# A minibinder against Euglena ribosomal protein uS9c

Target, small ribosomal subunit protein uS9c from Euglena: MKLNSIEVIGKRKSSIAKIILFLPKDGGGEILINGEKAFNYLQNNLRTLKVVCSPFELLNINNYKVHAYVKGGGLSGQADAIKLAISKSLSVFIEKEDKKKLKVNGFLTRNSLCKERRKYGLKKARKAPQFSKR

Starting binder, 65 residues: GIDAYFEKFKRRLRAIPGISDPNYNADVSLFAEIIAEFRREGGDEEEFLREFKRQAESVLSFLRQ

In silico complex, binder last:
Amino acid sequence: MKLNSIEVIGKRKSSIAKIILFLPKDGGGEILINGEKAFNYLQNNLRTLKVVCSPFELLNINNYKVHAYVKGGGLSGQADAIKLAISKSLSVFIEKEDKKKLKVNGFLTRNSLCKERRKYGLKKARKAPQFSKR
Amino acid sequence: GIDAYFEKFKRRLRAIPGISDPNYNADVSLFAEIIAEFRREGGDEEEFLREFKRQAESVLSFLRQ
Repeated sequence: MKLNSIEVIGKRKSSIAKIILFLPKDGGGEILINGEKAFNYLQNNLRTLKVVCSPFELLNINNYKVHAYVKGGGLSGQADAIKLAISKSLSVFIEKEDKKKLKVNGFLTRNSLCKERRKYGLKKARKAPQFSKR
Repeated sequence: GIDAYFEKFKRRLRAIPGISDPNYNADVSLFAEIIAEFRREGGDEEEFLREFKRQAESVLSFLRQ
């Protein structure tokens, strides 16, 4: 193949992220945001760090390097934009089965803002407890 | 070649208004690793350089805004 890297844009509300994803044959996972390690950029917030890392965790991919350039919005919106961009970039390199995992879990949609509001509305709509919430 | 373009890319990246040293160093390091892996794997240099330029120009364009 030509390159083991790709650049992709992810957008979330007023946050825009451009990433370069590189999948080296050797090496551990690392994500830099605006030139800083992701944990430091995200102000040591493990929850938002998990958002950014979630596509790699879902697919058990450990050999990656990501440089993200983010603008606009808050850190939470920026993390969501990066997650979207990572998911899109991975879909270029992975098999159909793993691509379906990203799609089914909603990693390829821009409309993740519904995720937080669904805590009340969707549960209420299914208020007859189905006991299979997971 | 690749080395000549990469030197030009570094100058353009450095000239972007407001670019921080950490951003500059991180970008230079990443693109250097991509070049190193290409040289280890081998392949069509012309095709590599075309795609490399496309990715590099996209980064420069994004950072310029």

The site lies on the target's β-strands and neighboring loops. The strands present Ile20, Phe22, His67 and Tyr69, flanked by charged residues such as Glu7, Lys18, Lys65 and Lys71. The binder lays its second and third helices across this surface. All structures and outcomes here come from computation, with no affinity measured.

Each trial mutates the binder and is compared with the current lead, which is initially the starting design.

## Helices 2 and 3 across the strands

Trial 1 changes phenylalanine 31 to tryptophan and glutamate 51 to leucine. The binder's Phe31, on helix 2, rests against target Ile20, while its Glu51, on helix 3, touches target Leu3. The pair is computed to be highly unfavorable, and the model finds no reliable binding mode. The larger ring may not fit between the helices and the strands, but the two mutations cannot be separated here.

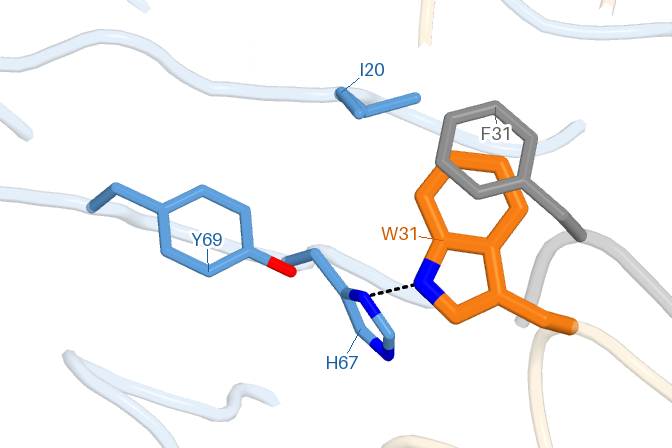
Phenylalanine 31 to tryptophan near target Ile20, His67 and Tyr69, with the old side chain gray, the new one orange and the target's residues blue. Dashes in these pictures mark polar contacts in a single prediction; only those that persist from model to model count as bonds in the text.

Trial 2 takes glutamine 55 to arginine and valine 59 to leucine, both on helix 3. The glutamine hydrogen-bonds to target Ser5, including its backbone, and lies against Ile6 and Glu7. The valine contacts target Ile20 and Tyr69. This variant ranks worse. The leucine keeps the same partners, but the arginine touches target Leu3 and Ile6 without bonding to Ser5. Losing the amide, which can both donate and accept hydrogen bonds, is a plausible cost, though the leucine may contribute.

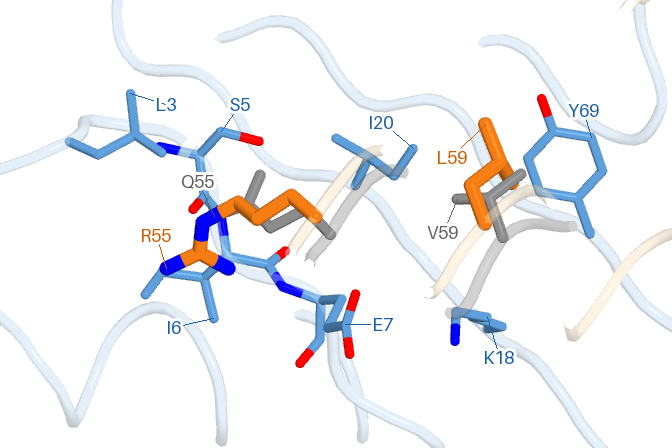
Glutamine 55 to arginine and valine 59 to leucine, with target Leu3, Ser5, Ile6, Glu7, Ile20 and Tyr69.

Trial 3 pairs aspartate 27 to glutamate with glutamate 51 to leucine. The aspartate, on helix 2, hydrogen-bonds to target Tyr69, and the original glutamate meets target Leu3. The result is less likely to bind, by the model. The longer acid reaches both His67 and Tyr69 on the target, and the leucine stays on Leu3, so the local contacts do not explain the decline. Elsewhere, binder Asn23 and Gln55 lose contact with target Asn34 and Glu7, respectively.

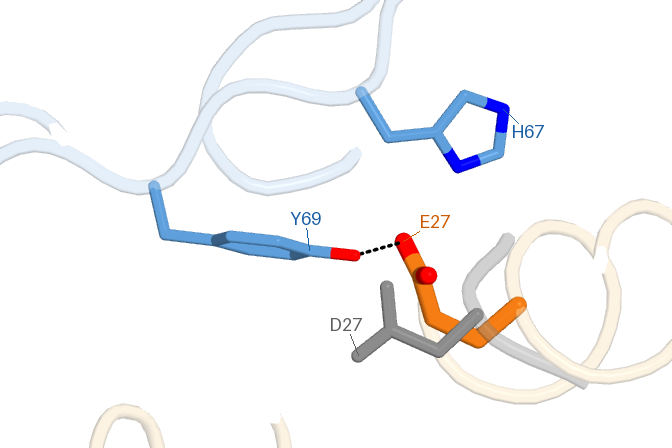
Aspartate 27 to glutamate beside target His67 and Tyr69.

In trial 4, the mutation is serine 58 to alanine on helix 3, removing a hydroxyl that hydrogen-bonds to target Glu7 and Lys18. The ranking is essentially unchanged, and the starting design remains the lead. Alanine still touches Glu7 but forms neither bond. Those bonds probably add little, since water can satisfy exposed charged groups about as well.

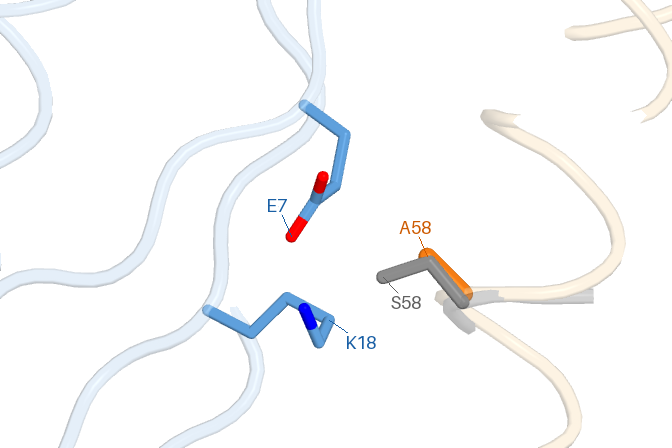
Serine 58 to alanine beside target Glu7 and Lys18.

Trial 5 reverses a charge on helix 2, glutamate 37 to lysine. The glutamate hydrogen-bonds to target Asn4 and lies against Phe22. The mutation is predicted to diminish binding, and the placement of the binder becomes uncertain. A positive side chain may be unwelcome near a part of the target that already carries Lys25.

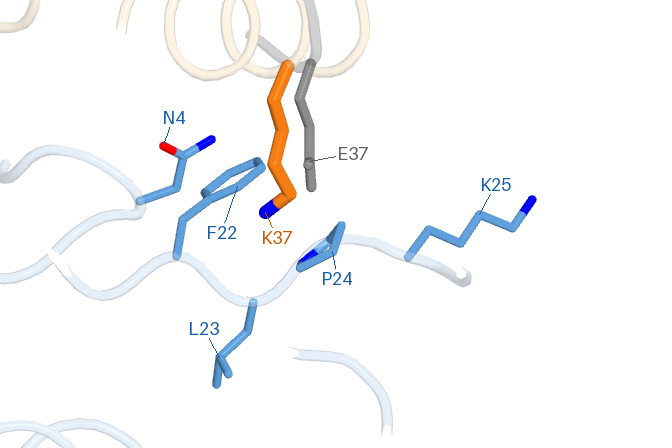
Glutamate 37 to lysine, with target Asn4, Phe22, Pro24 and Lys25.

## The surfaces around target Ile20 and Tyr69

Trial 6 changes leucine 30 to tyrosine. The leucine sits midway along helix 2, in contact with target Ile20, Phe22 and His67. The variant ranks far worse and has no dependable docked structure. One possible reason is that the tyrosine hydroxyl would be buried in a largely nonpolar patch without a hydrogen-bond partner.

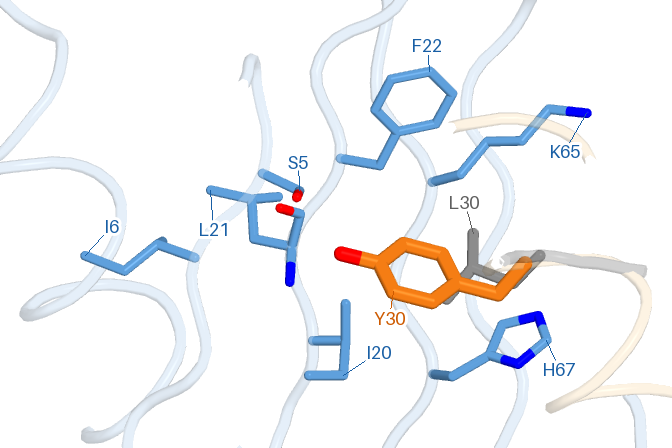
Leucine 30 to tyrosine, overlaid on the lead's pose, with target Ile20, Phe22, Lys65 and His67.

Trial 7 combines alanine 26 to glycine with isoleucine 34 to methionine, both on helix 2. The alanine's backbone hydrogen-bonds to target His67, and the isoleucine nestles among target Leu3, Ser5 and Phe22. This design is expected to be a much weaker binder, and the model cannot settle on a complex. Glycine tends to loosen a helix, while methionine replaces a compact, branched side chain with a flexible one. Either could be responsible.

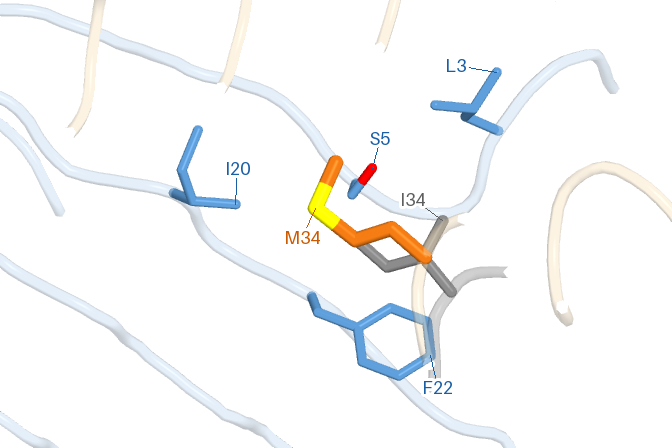
Isoleucine 34 to methionine, overlaid on the lead's pose, with target Leu3, Ser5, Ile20 and Phe22.

Trial 8 makes a single mutation in that same contact with target Leu3, Ser5 and Phe22: isoleucine 34 to leucine. It is computed to be unfavorable. Leucine keeps those neighbors, but farther along the helix, binder Glu37 loses its hydrogen bond to target Asn4 and binder Glu41 slips off target Lys25. Moving the branch point may be enough to shift how this end of the helix sits.

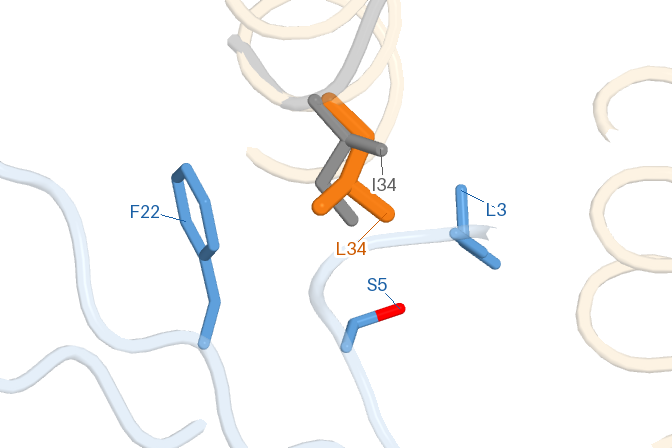
Isoleucine 34 to leucine among target Leu3, Ser5 and Phe22.

Trial 9 turns to the end of helix 3 with phenylalanine 62 to aspartate. The ring lies across target Ile16, Lys18, Tyr69 and Lys71, and the residue's backbone hydrogen-bonds to Lys71. The variant is far less likely to bind, by the model, and no convincing complex emerges. Although the lysines might seem to invite an acid, they probably serve here as packing surfaces, through the hydrocarbon parts of their side chains.

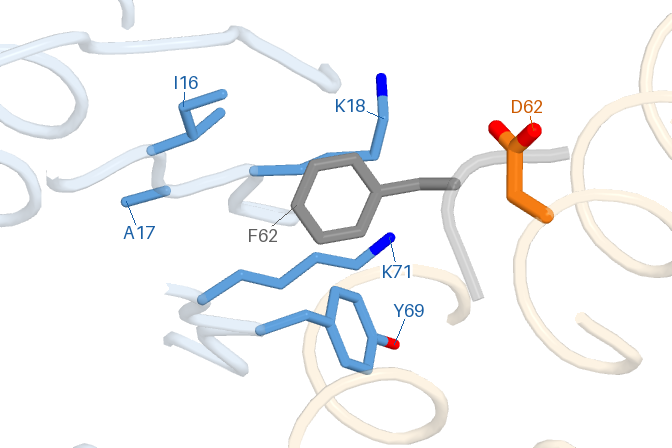
Phenylalanine 62 to aspartate, overlaid on the lead's pose, with target Ile16, Lys18, Tyr69 and Lys71.

In trial 10, leucine 30 to lysine again alters the contact with target Ile20, Phe22 and His67. Binding is predicted to diminish sharply, with no trustworthy pose. Burying a charge on this patch, close to target Lys65, is likely to be costly. As with tyrosine, a polar tip seems poorly tolerated here.

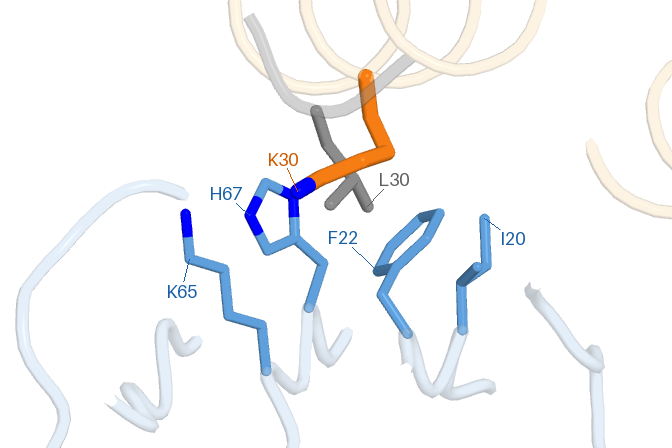
Leucine 30 to lysine, with target Ile20, Phe22, Lys65 and His67.

Trial 11 changes alanine 26 to glutamate and phenylalanine 31 to lysine. The alanine makes the backbone bond to target His67, and the phenylalanine covers target Ile20. The pair ranks far worse, leaving the binder without a well-defined position. Both mutations put charge where a nonpolar side chain sits close to the target, so the loss cannot be assigned to just one.

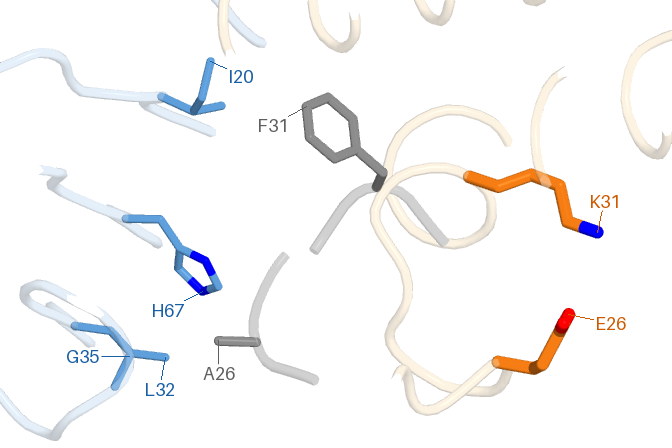
Alanine 26 to glutamate and phenylalanine 31 to lysine, overlaid on the lead's pose, with target Ile20, Leu32, Gly35 and His67.

## The end of helix 3 and the edges of the site

Trial 12 is leucine 63 to glycine, removing a side chain that leans on target Tyr69. The model expects a weaker binder. The complex persists, but the glycine only grazes target Lys71, and small gains by binder Ser58 and Phe62 do not compensate. The likely costs are less cover for Tyr69 and a floppier helix end.

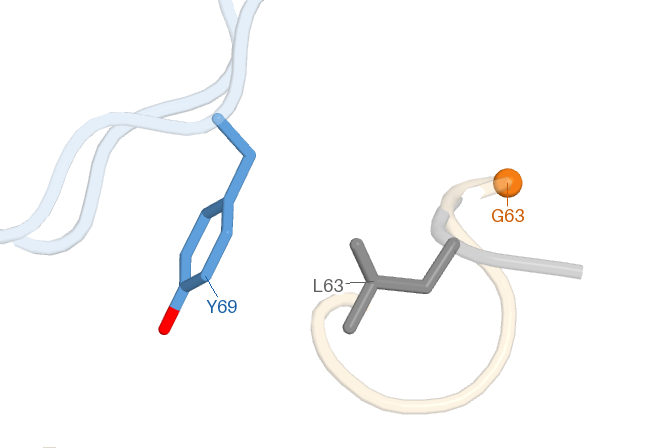
Leucine 63 to glycine beside target Tyr69.

Trial 13 changes phenylalanine 62 to alanine, taking away the ring that spans target Ile16, Lys18, Tyr69 and Lys71. This is computed to be strongly unfavorable, and the docking is no longer reliable. Alanine is uncharged and suits a helix, so the aspartate result probably reflects more than charge. The position appears to need a large nonpolar surface.

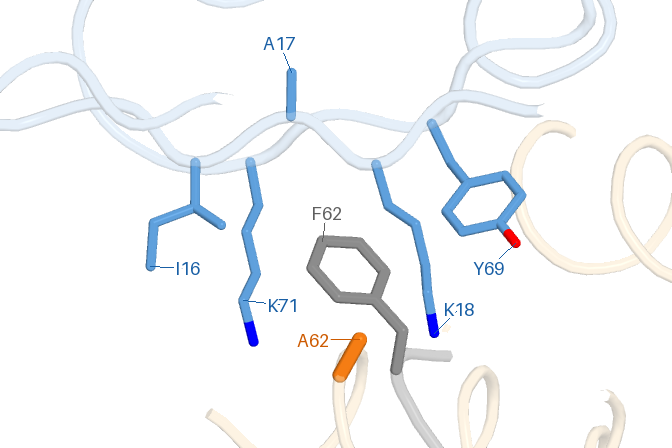
Phenylalanine 62 to alanine, with target Ile16, Lys18, Tyr69 and Lys71.

Trial 14 joins proline 22 to alanine with serine 58 to phenylalanine. The proline, early in helix 2, touches target Gly35, and the serine bonds to target Glu7 and Lys18. The combination ranks worse. The alanine hardly reaches Gly35, while the new ring meets target Glu7, Ile9, Lys18 and Ile20. Binder Phe62 gains target Val70 but loses Ile16, which suggests that the added bulk nudges it aside. The proline's removal may also matter.

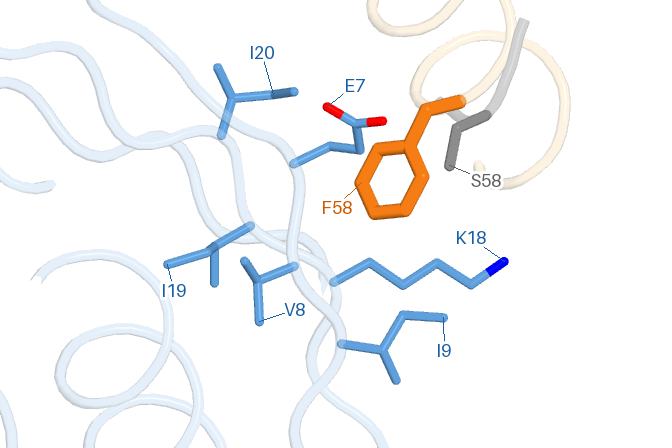
Serine 58 to phenylalanine, with target Glu7, Ile9, Lys18 and Ile20.

Trial 15 tests serine 58 to tyrosine alone, at the same spot beside target Glu7 and Lys18. The mutation is predicted to diminish binding greatly, and it yields no credible binding mode. With alanine tolerated and both aromatic variants ranking lower, limited room seems to matter more here than having a hydroxyl.

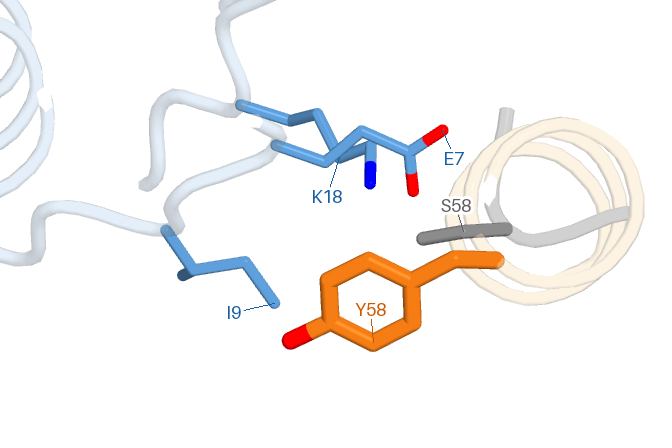
Serine 58 to tyrosine near target Glu7, Ile9 and Lys18.

Trial 16 changes glutamate 37 to serine and phenylalanine 62 to tryptophan. The glutamate contacts target Asn4 and Phe22, and the phenylalanine spans target Ile16, Lys18, Tyr69 and Lys71. This variant ranks better and becomes the current lead, carrying both mutations forward. Serine stays against Phe22 without the Asn4 bond, while tryptophan keeps the old ring's neighbors and adds target Val70. A benefit from the broader ring would fit the losses with alanine and aspartate, although the serine's share is unknown.

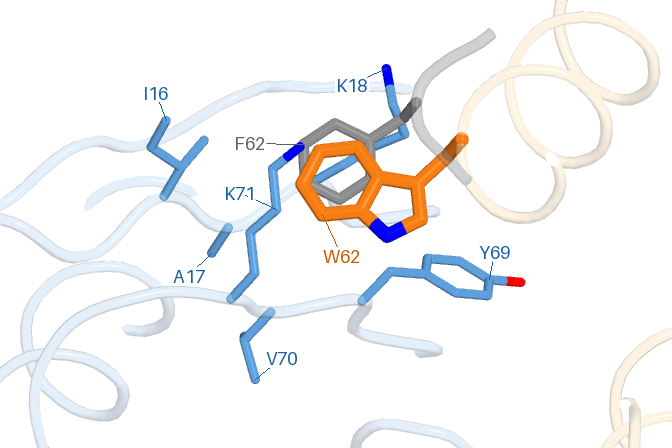
Phenylalanine 62 to tryptophan, with target Ile16, Lys18, Tyr69, Val70 and Lys71.

## Helix 2 along target Phe22 and Lys65

Trial 17 applies asparagine 23 to glutamine and leucine 30 to phenylalanine. In the current lead, the asparagine only brushes target Asn34 and Gly35, while the leucine contacts target Ile20, Phe22 and His67. The pair is predicted to boost binding, and both mutations enter the lead. The glutamine remains a marginal contact, but the phenylalanine keeps the leucine's partners and extends to target Lys65 and Val66. It plausibly fills the patch without the polar tip of tyrosine or lysine. That reading is tentative, since it arrives with a second mutation and on a different lead from those variants.

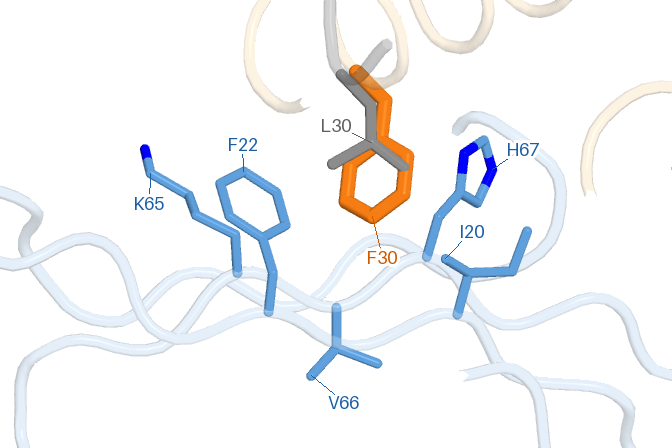
Leucine 30 to phenylalanine, with target Ile20, Phe22, Lys65, Val66 and His67.

Trial 18 is glutamate 33 to alanine, which removes a salt bridge to target Lys65. The variant is more likely to bind, by the model, and takes over as the current lead. The alanine makes only faint contact with target Phe22, so new packing at this position hardly explains the gain. An exposed salt bridge may be worth little, and alanine may steady the helix or leave more room for binder Phe30.

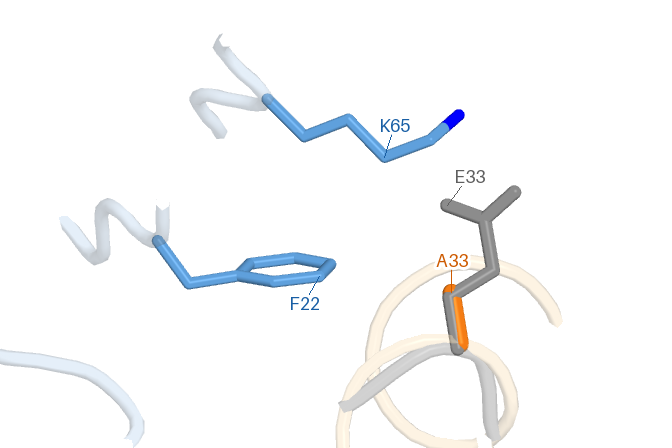
Glutamate 33 to alanine near target Phe22 and Lys65.

Trial 19 changes glutamate 41 to methionine at the end of helix 2, where the glutamate now sits at the limit of contact with target Lys25. The mutation is computed to be unfavorable and is not kept. Methionine meets target Lys2, and binder Ser37 gains a hydrogen bond to target Asn4. These contacts do not account for the decline, but an acid may suit this exposed, lysine-bearing edge better than a nonpolar group.

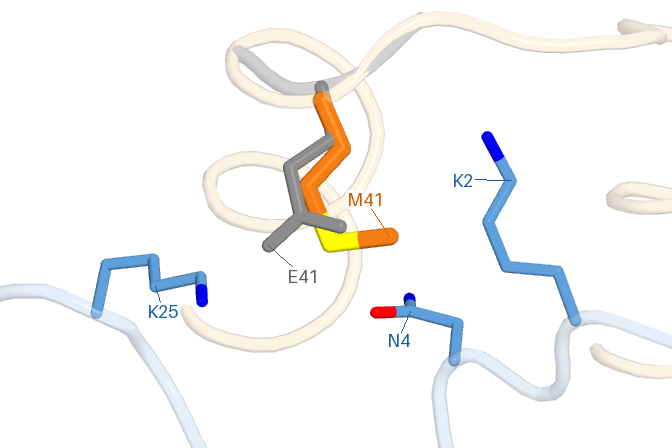
Glutamate 41 to methionine, with target Lys2, Asn4 and Lys25.

## What uS9c wants from a binder

The best design is the lead from trial 18. It carries asparagine 23 to glutamine, leucine 30 to phenylalanine, glutamate 33 to alanine, glutamate 37 to serine and phenylalanine 62 to tryptophan. It ranks far better than the starting design, and its interface is predicted with confidence.

Its sequence: GIDAYFEKFKRRLRAIPGISDPQYNADVSFFAAIIASFRREGGDEEEFLREFKRQAESVLSWLRQ

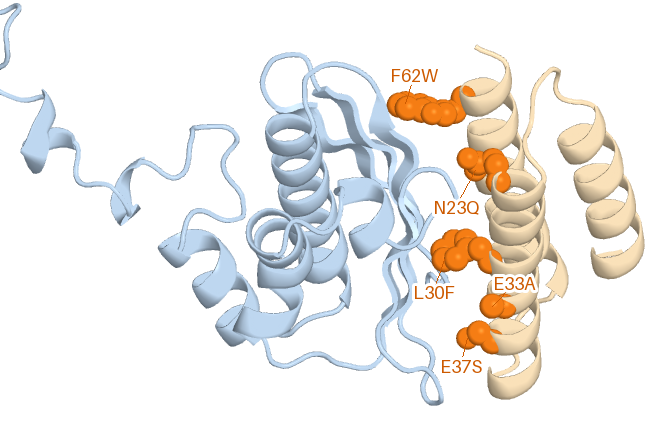
The whole final complex, with the target pale blue, the binder pale orange and the side chains that differ from the start as orange spheres.

The predictions favor two aromatic anchors on the binder: Phe30 on the target patch around Ile20, Phe22 and His67, and Trp62 across target Ile16, Lys18, Tyr69, Val70 and Lys71. Around them, binder Ile34 is preferred to leucine against target Phe22, and binder Leu63 to glycine at the helix end. Binder Ala26, Phe31 and Val59 are sensible to keep, though each is tested only in paired mutations.

The modelled polar contacts differ in value. Binder Gln55, bonded to target Ser5, and binder Asp27, bonded to target His67 and Tyr69, also look worth keeping, with the same caveat. Binder Arg40 and Arg54 form untested salt bridges to target Asp26 and Glu7, respectively. Small side chains serve well at binder positions 33, 37 and 58, even where they give up a salt bridge or hydrogen bond, while position 41 does better with glutamate than methionine.

On the binder, the predictions argue against a polar tip at position 30, a small or acidic residue at 62, an aromatic ring at 58 and lysine at 37. Above all, they favor well-fitted nonpolar cover of the target's strands, with compact side chains beside the anchors.